# Substitutions in a minibinder against tRNA (guanine-N(7)-)-methyltransferase

The target is tRNA (guanine-N(7)-)-methyltransferase from Planctomycetota.

Target sequence: MTVRKPRRLSPEELAPYLLEIPAASPSRPPSGKISASTSDAGPAPPDVSAPESVETNEPPRSIDWAALFGNGNPVELEVGFGKGLFLVNAGASRPDRNFFGIEIVRKYQLFATTRIALRQLANVKTCCADAKRVLHDFVRPGSVDTVHVFFPDPWWKNKHKKRLLFTPDFATDVLNVLKLGGRLHFVSDVADYFEMVTGTLAGLTNFRRLAPPDANEPAHDMDYLTNFERKFRKEGRPIYRSMYEKVD

Starting binder sequence: DTDEEERAWYRLVYFLAMLKRRQRLRRAANGGEDDEEADERDIRADLEALAAFLRTIEELRRR

This is the structural model for those sequences.
């Protein structure tokens, strides 16, 4: 069997489906401040901006979802989307929602974004960056409808602890970016990791654990999913799934 | 916007999550390296199966 070779897209063809996150700097320049000058009047005098109000706590470089997607539809995130199977299929299935993916491996981001662009899924965008940094520094609090975290890499060992995605700080950042009533989906096949994460989430009183939706589906849906579930049972590993709702 | 539609959507979400697991397990079995031809075959097969499922959802919405 021959695999059809995917078309290669130029950077210009991919650009409508990408968002570039500024790289982390070894030394931090003054945050949020950009010098501006007018070219019409020669050298501008030094401008003194009005005193900065300190009442807001928004990150200075927050993503504007409505500008990015061109609409006000609800935004869902996938953290660590890999080759983008969820993003491509969710974007095609729900044109009334916006999907934003965060992947640290550039090769995977390019693979997924090529598929997004070939399908012209205008409701899907990706970035290549550290998800902890994106949620902490670039996502406006209360702006996200759903966060999906599927099968994150379980790096538990001490020399790899800094690669663990779902830390208590990350859990707090997920809670902060979710709108009231927004949801977190967390799925893993690693029992110890799942127990650690759900234990952390249980300690956050603004998260309420939900039962997964009932599997009472029409007969033809059940036949398809039953075959899919049968295949995963042959692999012999349990799947741990959880869903949380932001309350209060 | 019914409970039935929401349940169908979340079953789809879990189906899509399981596809990501398959890719991860294949990479682990291959010494941490991707098998791009196998990934392309899986994606194609998954899209065909998903298309059948989406037709089913559309029929439910038209009722």
């Amino acid at each position: 069997m021959t695999v059809r070779k995917p078309r290669r897209l130029s950077p210009e063809e991919l650009a409508p489906y990408l968002l570039e996150i500024p790289a982390a700097s070894p030394s931090r320049p003054p945050s949020g401040k950009i010098s501006a000058s007018t070219s019409d009047a020669g050298p501008a005098p030094p401008d003194v901006s009005a005193p900065e109000s300190v009442e807001t706590n928004e990150p200075p470089r927050s993503i504007d979802w409505a500008a990015l997607f061109g609409n006000g539809n609800p935004v869902e995130l996938e953290v660590g989307f890999g080759k983008g199977l969820f993003l491509v299929n969710a974007g095609a299935s729900r044109p009334d929602r916006n999907f934003f993916g965060i992947e640290i491996v550039r090769k995977y981001q390019l693979f997924a974004t090529t598929r997004i662009a070939l399908r012209q899924l205008a409701n899907v965008k990706t970035c290549c960056a550290d998800a902890k940094r994106v949620l902490h520094d670039f996502v406006r609090p209360g702006s996200v409808d759903t966060v999906h975290v599927f099968f994150p890499d379980p790096w538990w060992k001490n020399k790899h602890k800094k690669r663990l995605l779902f830390t208590p700080d990350f859990a707090t950042d997920v809670l902060n970016v979710l709108k009231l009533g927004g949801r977190l989906h967390f799925v893993s096949d690693v029992a110890d990791y799942f127990e650690m994460v759900t234990g952390t989430l249980a300690g956050l009183t603004n998260f309420r654990r939900l039962a997964p939706p009932d599997a009472n589906e029409p007969a033809h849906d059940m036949d398809y999913l039953t075959n899919f579930e049968r295949k995963f049972r042959k692999e012999g590993r349990p799947i741990y799934r959880s869903m949380y709702e932001k309350v209060d | 916007d019914t409970d039935e539609e929401e349940r169908a959507w979340y079953r789809l979400v879990y189906f899509l999550a399981m596809l990501k697991r398959r890719q991860r397990l294949r990479r682990a079995a291959n010494g941490g390296e991707d098998d791009e031809e196998a990934d392309e075959r899986d994606i194609r097969a998954d899209l065909e199966a998903l298309a059948a499922f989406l037709r089913t959802i559309e029929e439910l919405r038209r009722r």

All structures and outcomes here are predictions, and none has been checked by experiment.

1. R11Y, in the binder's first helix, scores far below the starting design, which remains the parent. The binder's Arg11 rests against target Leu225, whereas the tyrosine variant cannot be placed reliably on the target. A rigid aromatic ring may fit poorly where a flexible chain lay, but there are no dependable new contacts to confirm this.

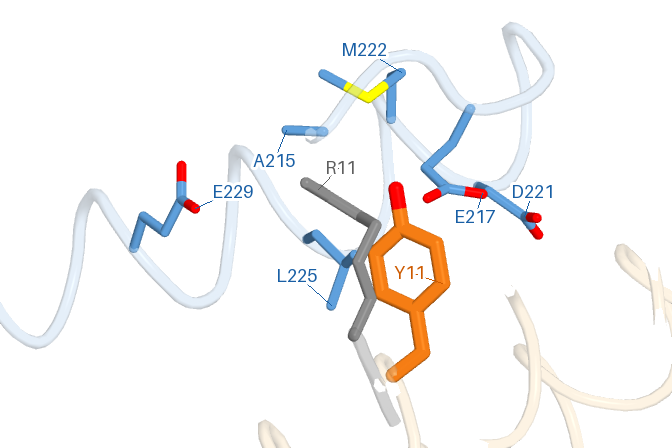
R11Y is laid onto the parent's pose, with the old side chain gray, the new one orange, and target residues including Glu217, Met222 and Leu225 blue. Throughout, dashed lines are the polar contacts of just the one model drawn; the description keeps to bonds found in a majority of the models.

2. R7E together with R11Y is expected to give a much weaker binder than the parent. Arg7 lies a helical turn before Arg11 and leans on the target's loop residues Pro213 and Asp214. Again no convincing binding mode emerges. Since R11Y alone has that effect, the variant says little about glutamate at position 7.

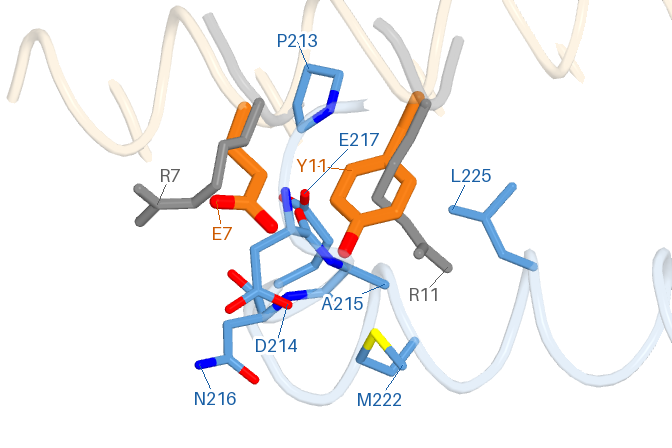
R7E and R11Y are overlaid on the parent's pose near target Pro213, Asp214, Glu217 and Leu225.

3. With A17G, in the first helix, the design scores far below the parent. The methyl group of Ala17 meets Phe150 on a target strand, and without it the binder's position becomes uncertain. Glycine both removes a hydrophobic contact and tends to destabilize helices, and either effect could account for the drop.

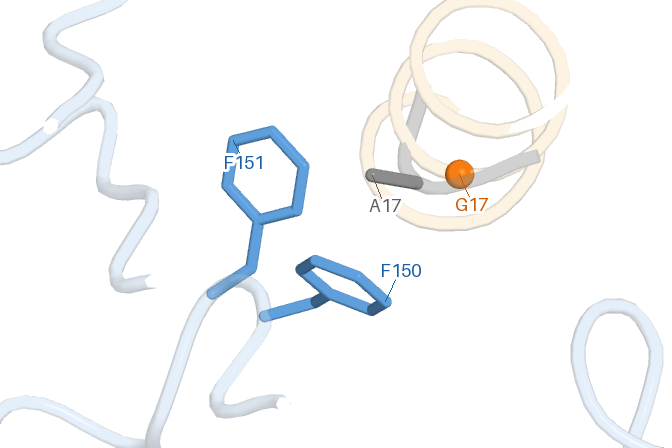
A17G is superimposed on the parent's pose beside target Phe150 and Phe151.

4. Q23M and A49L, one in each helix, make a variant predicted to bind much more weakly. In the parent, Gln23 lies against target Lys83, and Ala49 just grazes target Tyr224. Leucine might crowd that tyrosine, but the variant has no trustworthy modelled placement, and the two substitutions cannot be judged separately.

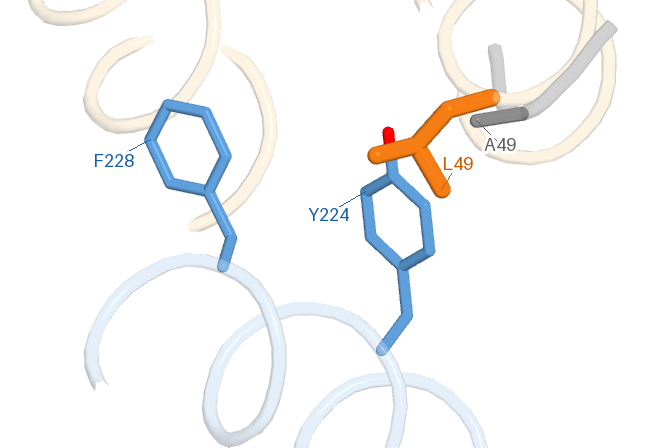
A49L is shown on the parent's pose with target Tyr224 and Phe228.

5. R21W in the first helix and L50Q in the second together score far above the parent, and this variant takes its place. Arg21 forms salt bridges with target Asp189 and Glu235 and touches Phe151 and Ile239. Tryptophan gives up the salt bridges but keeps that packing, extends it to target Phe232 and Arg237, and hydrogen bonds to Asp189. A broad ring with a polar NH seems suited to this mixed surface. Position 50 trades packing against target Asn89 for a hydrogen bond to target Arg119. Elsewhere, the binder's Asp46 engages Asn89, and its Arg61 no longer sits near the like charge of target Arg94. Either substitution, or both, may supply the gain.

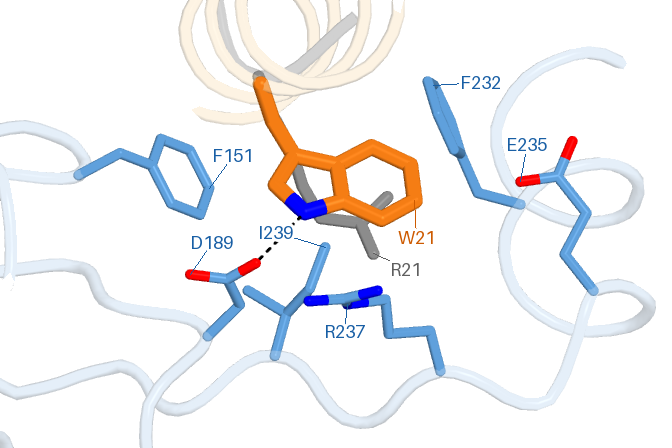
R21W is shown among target Phe151, Asp189, Phe232, Glu235, Arg237 and Ile239.

6. Combining Y10V with Q50K gives a variant that scores far below the new parent. In the first helix, Tyr10 spans target His185, Pro213, Asp214 and Met243, of which the shorter valine reaches only Pro213 and Met243. Lys50 loses the hydrogen bond to target Arg119 and finds no lasting partner, and the whole binder shifts. Reduced aromatic packing and a positive charge near an arginine are both plausible causes.

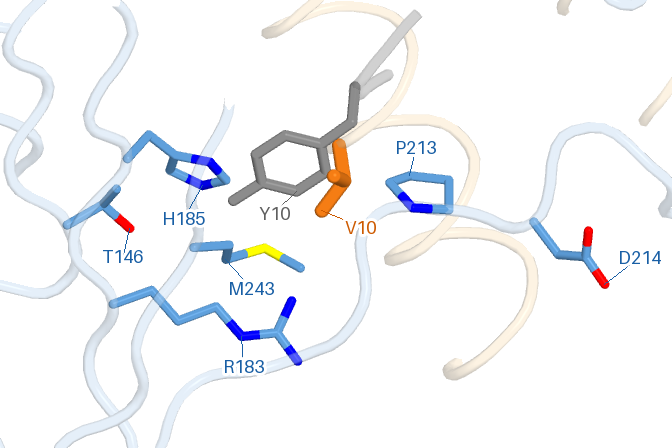
Y10V appears with target His185, Pro213, Asp214 and Met243.

7. L47F, in the second helix, scores about level with the parent and is not kept. Leu47 only brushes target Arg119, while phenylalanine settles against it. Extra hydrophobic contact with this charged residue apparently adds little.

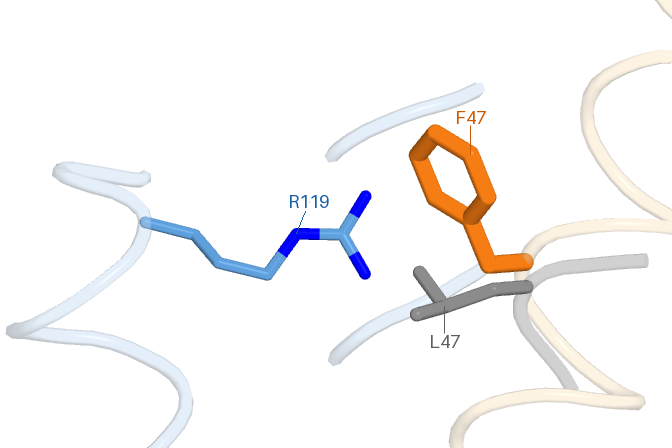
L47F is shown beside target Arg119.

8. D46A, also in the second helix, is expected to be a stronger binder and becomes the parent. Asp46 packs against target Asn89 and hydrogen bonds to it, while alanine makes only glancing contact with target Leu85 and Asn89. The contacts do not explain the improvement. Alanine's preference for helices may help, as may avoiding the cost of stripping water from a carboxylate.

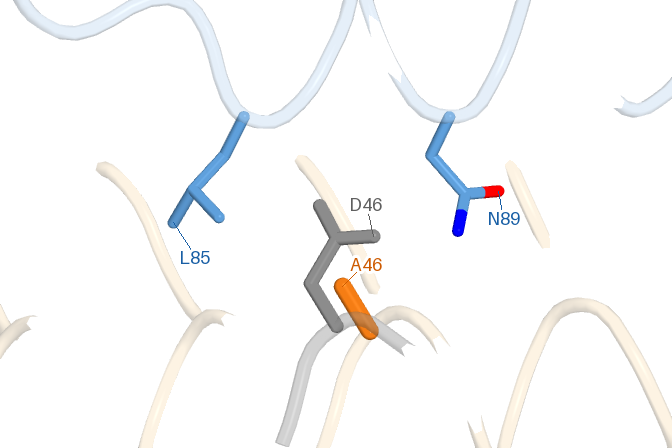
D46A is shown next to target Leu85 and Asn89.

9. R11E leaves predicted binding about unchanged, so the parent stays. Here Arg11 lies along target Asp214, Met222 and Leu225 and donates a hydrogen bond to the backbone of Glu217. Glutamate touches target Pro218 instead. Tolerance of a charge reversal suggests that arginine is dispensable in this parent. The earlier tyrosine result may reflect the ring's bulk or a less forgiving starting design.

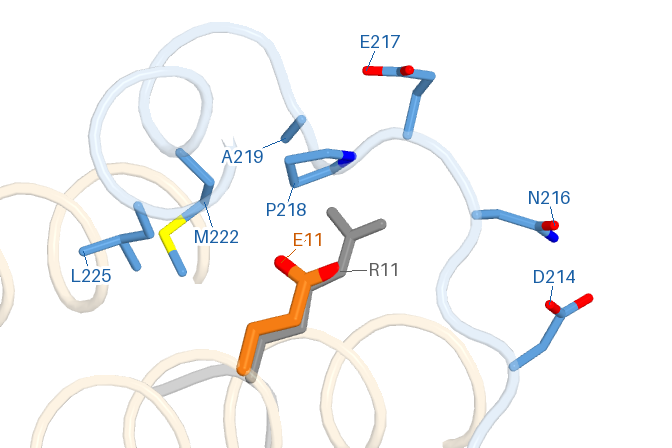
R11E is drawn with target Asp214, Glu217, Pro218, Met222 and Leu225.

10. W9I, early in the first helix, scores far below the parent. Trp9 covers target Ala90, Arg94 and Phe99, bridging a helix, a loop and a strand. Of these, isoleucine retains only Arg94. The smaller, branched side chain probably cannot fill the site, so hydrophobicity alone seems insufficient.

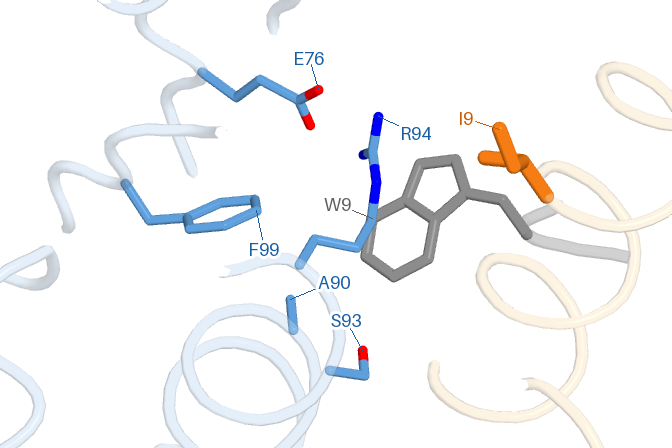
W9I is shown against target Ala90, Arg94 and Phe99.

11. The pair M18Q and A49G scores on a par with the parent and is set aside. Glutamine keeps the contacts that Met18 makes with target Phe232 and Ile239, perhaps because the side chains are similar in length. Ala49 rests on target Tyr224, whereas glycine only skims Tyr224 and Leu225. Unlike the glycine at position 17, this one is tolerated, at least in this pairing.

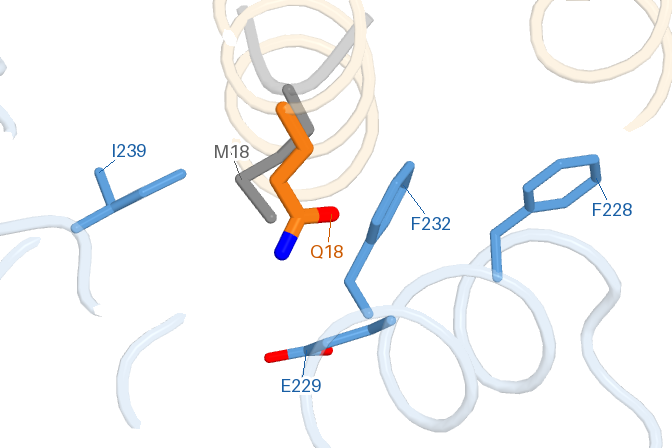
M18Q appears among target Phe228, Glu229, Phe232 and Ile239.

12. L47E scores above the parent and is carried forward. Leu47 has only marginal contact with target Asn89 and Arg119, and glutamate is similarly loose against these and Arg115. No salt bridge forms, but a negative charge near these arginines may provide longer-range attraction, which would fit the lack of benefit from uncharged phenylalanine. Packing also changes elsewhere, with the binder's Arg22 meeting target Phe228 and its Ile43 meeting target Phe111.

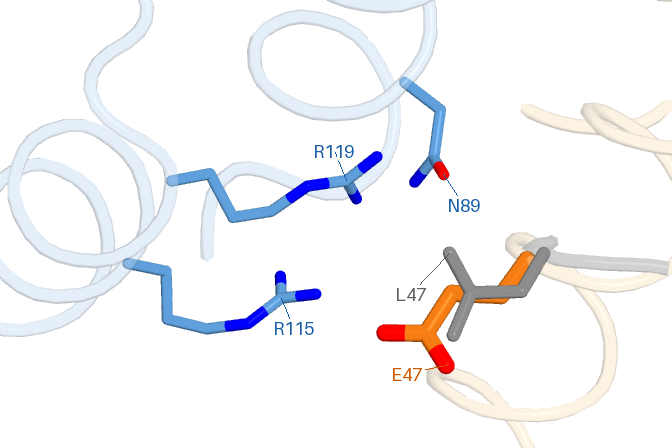
L47E is shown near target Asn89, Arg115 and Arg119.

13. L16V, in the first helix, is expected to bind about as well as the parent, which is retained. Leu16 sits against target Phe86 and Asn89, and valine keeps both while adding Leu85. This patch of target helix appears to accept either aliphatic shape.

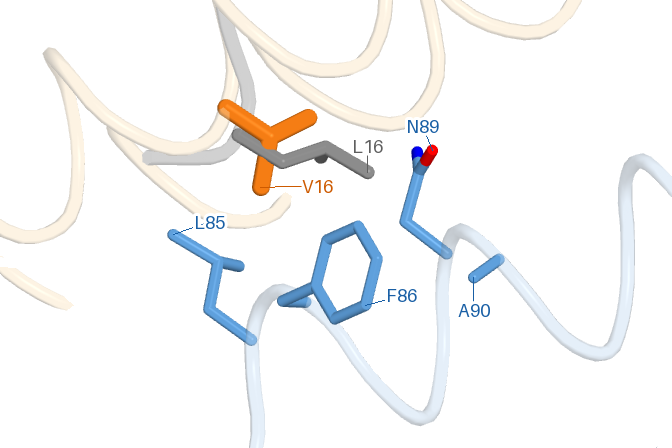
L16V is drawn with target Leu85, Phe86, Asn89 and Ala90.

14. Y14K with R55A scores much the same as the parent, and neither is adopted. In the first helix, Tyr14 contacts target Glu229 and Arg241. Lysine forms a salt bridge with the glutamate but brings its positive charge close to the arginine, so the effects may cancel. In the second helix, alanine removes the salt bridge from Arg55 to target Asp221.

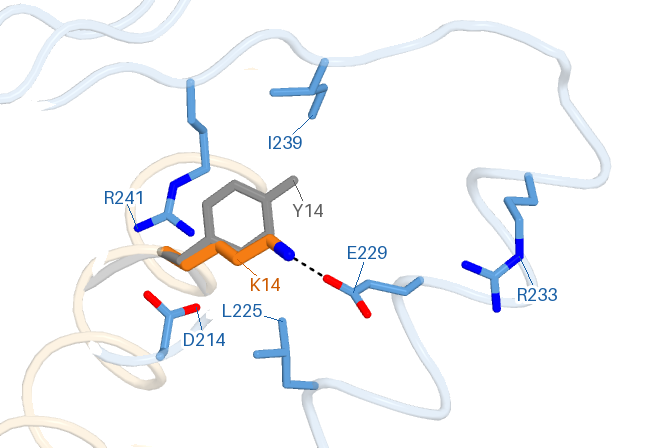
Y14K is shown with target residues including Glu229 and Arg241.

15. R55D makes no appreciable difference to predicted binding, and the parent stands. The salt bridge to target Asp221 disappears, and aspartate makes no persistent contact in its place. Because this substitution comes alone, it suggests that the bridge contributes little, as is common for ion pairs exposed to water.

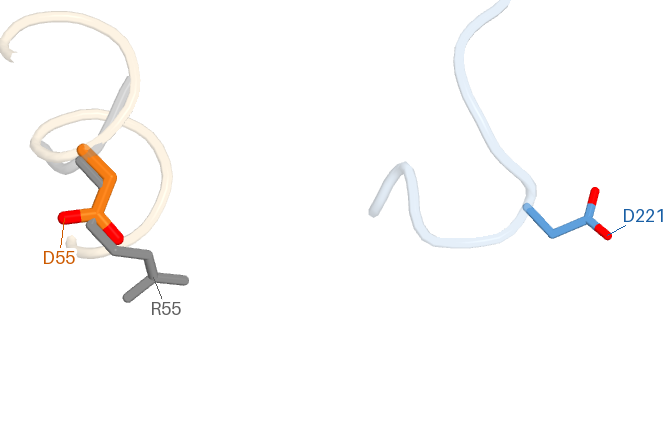
R55D appears beside target Asp221.

16. R11P combined with W21R scores roughly even with the parent and is not taken up. Arg11 packs against target Asp214 and Leu225, while proline scarcely reaches Asp214 and Ala215. Restoring Arg21 recovers the salt bridges to target Asp189 and Glu235, but loses Phe232 and puts a like charge near Arg237. The contacts do not explain why proline, usually disruptive in a helix, is tolerated. The result also cautions against crediting tryptophan alone for the gain in variant 5.

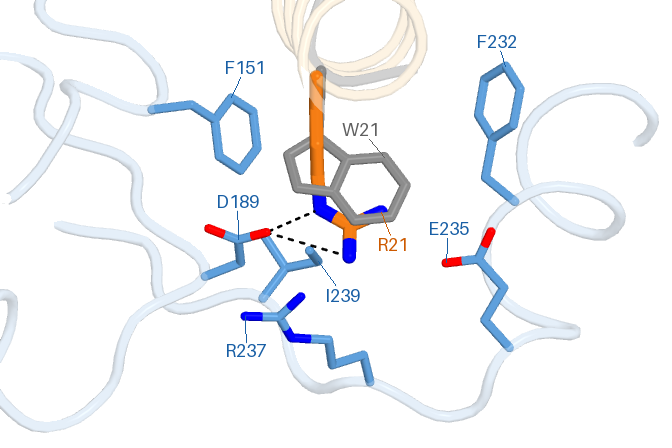
W21R is shown among target Phe151, Asp189, Phe232, Glu235, Arg237 and Ile239.

17. For W9F, predicted binding is comparable to the parent's, and tryptophan stays. Phenylalanine loses the contact with target Phe99 but holds on to Ala90 and Arg94. Set beside W9I, this suggests that a flat aromatic ring reaching Ala90 matters more than tryptophan's full size.

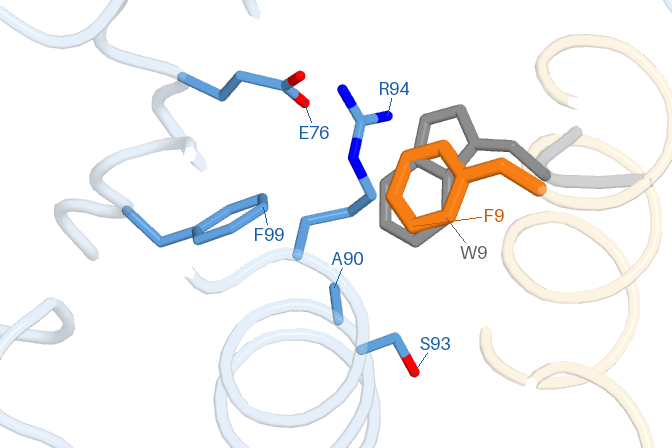
W9F is drawn against target Ala90, Arg94 and Phe99.

The best design overall is variant 12, which carries R21W, D46A, L47E and L50Q. It has a confidently modelled interface and is expected to be a much stronger binder than the starting design.

Final binder sequence: DTDEEERAWYRLVYFLAMLKWRQRLRRAANGGEDDEEADERDIRAAEEAQAAFLRTIEELRRR

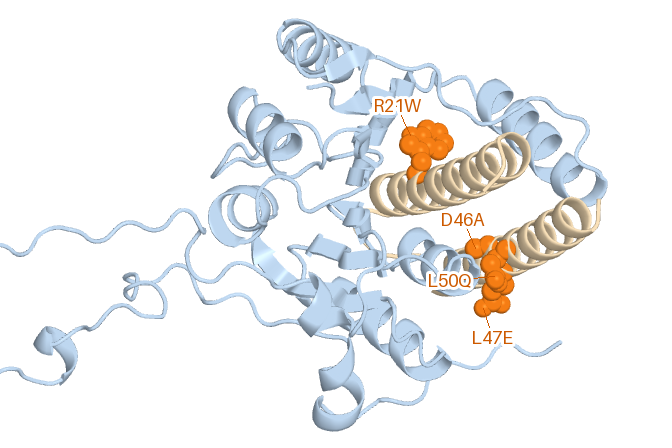
The whole final complex is shown with the target pale blue, the binder pale orange, and side chains that differ from the start as orange spheres.

The predictions favor a binder whose first helix carries most of the interface on a largely hydrophobic face. Position 9 does best with an aromatic ring against target Ala90 and Arg94, and position 17 with alanine against target Phe150. Tyrosine at position 10 is worth keeping for its reach from target His185 to Asp214, although its replacement was tested only in a pair. The binder's Val13, Phe15 and Leu19 add packing, and its Lys20 pairs with target Glu78, but none of these was varied. Position 16 accepts leucine or valine. At position 21, tryptophan or arginine can both lie against target Phe151 and offer Asp189 a polar partner.

On the second helix, the predictions favor alanine over aspartate at position 46 and glutamate at position 47, near target Arg115 and Arg119. Glutamine at position 50 is supported only by paired substitutions, and the charge at position 55 seems to matter little. The substitutions to avoid are isoleucine at position 9, glycine at 17 and, at least in the starting design, tyrosine at 11, along with the combinations of Y10V with Q50K and Q23M with A49L.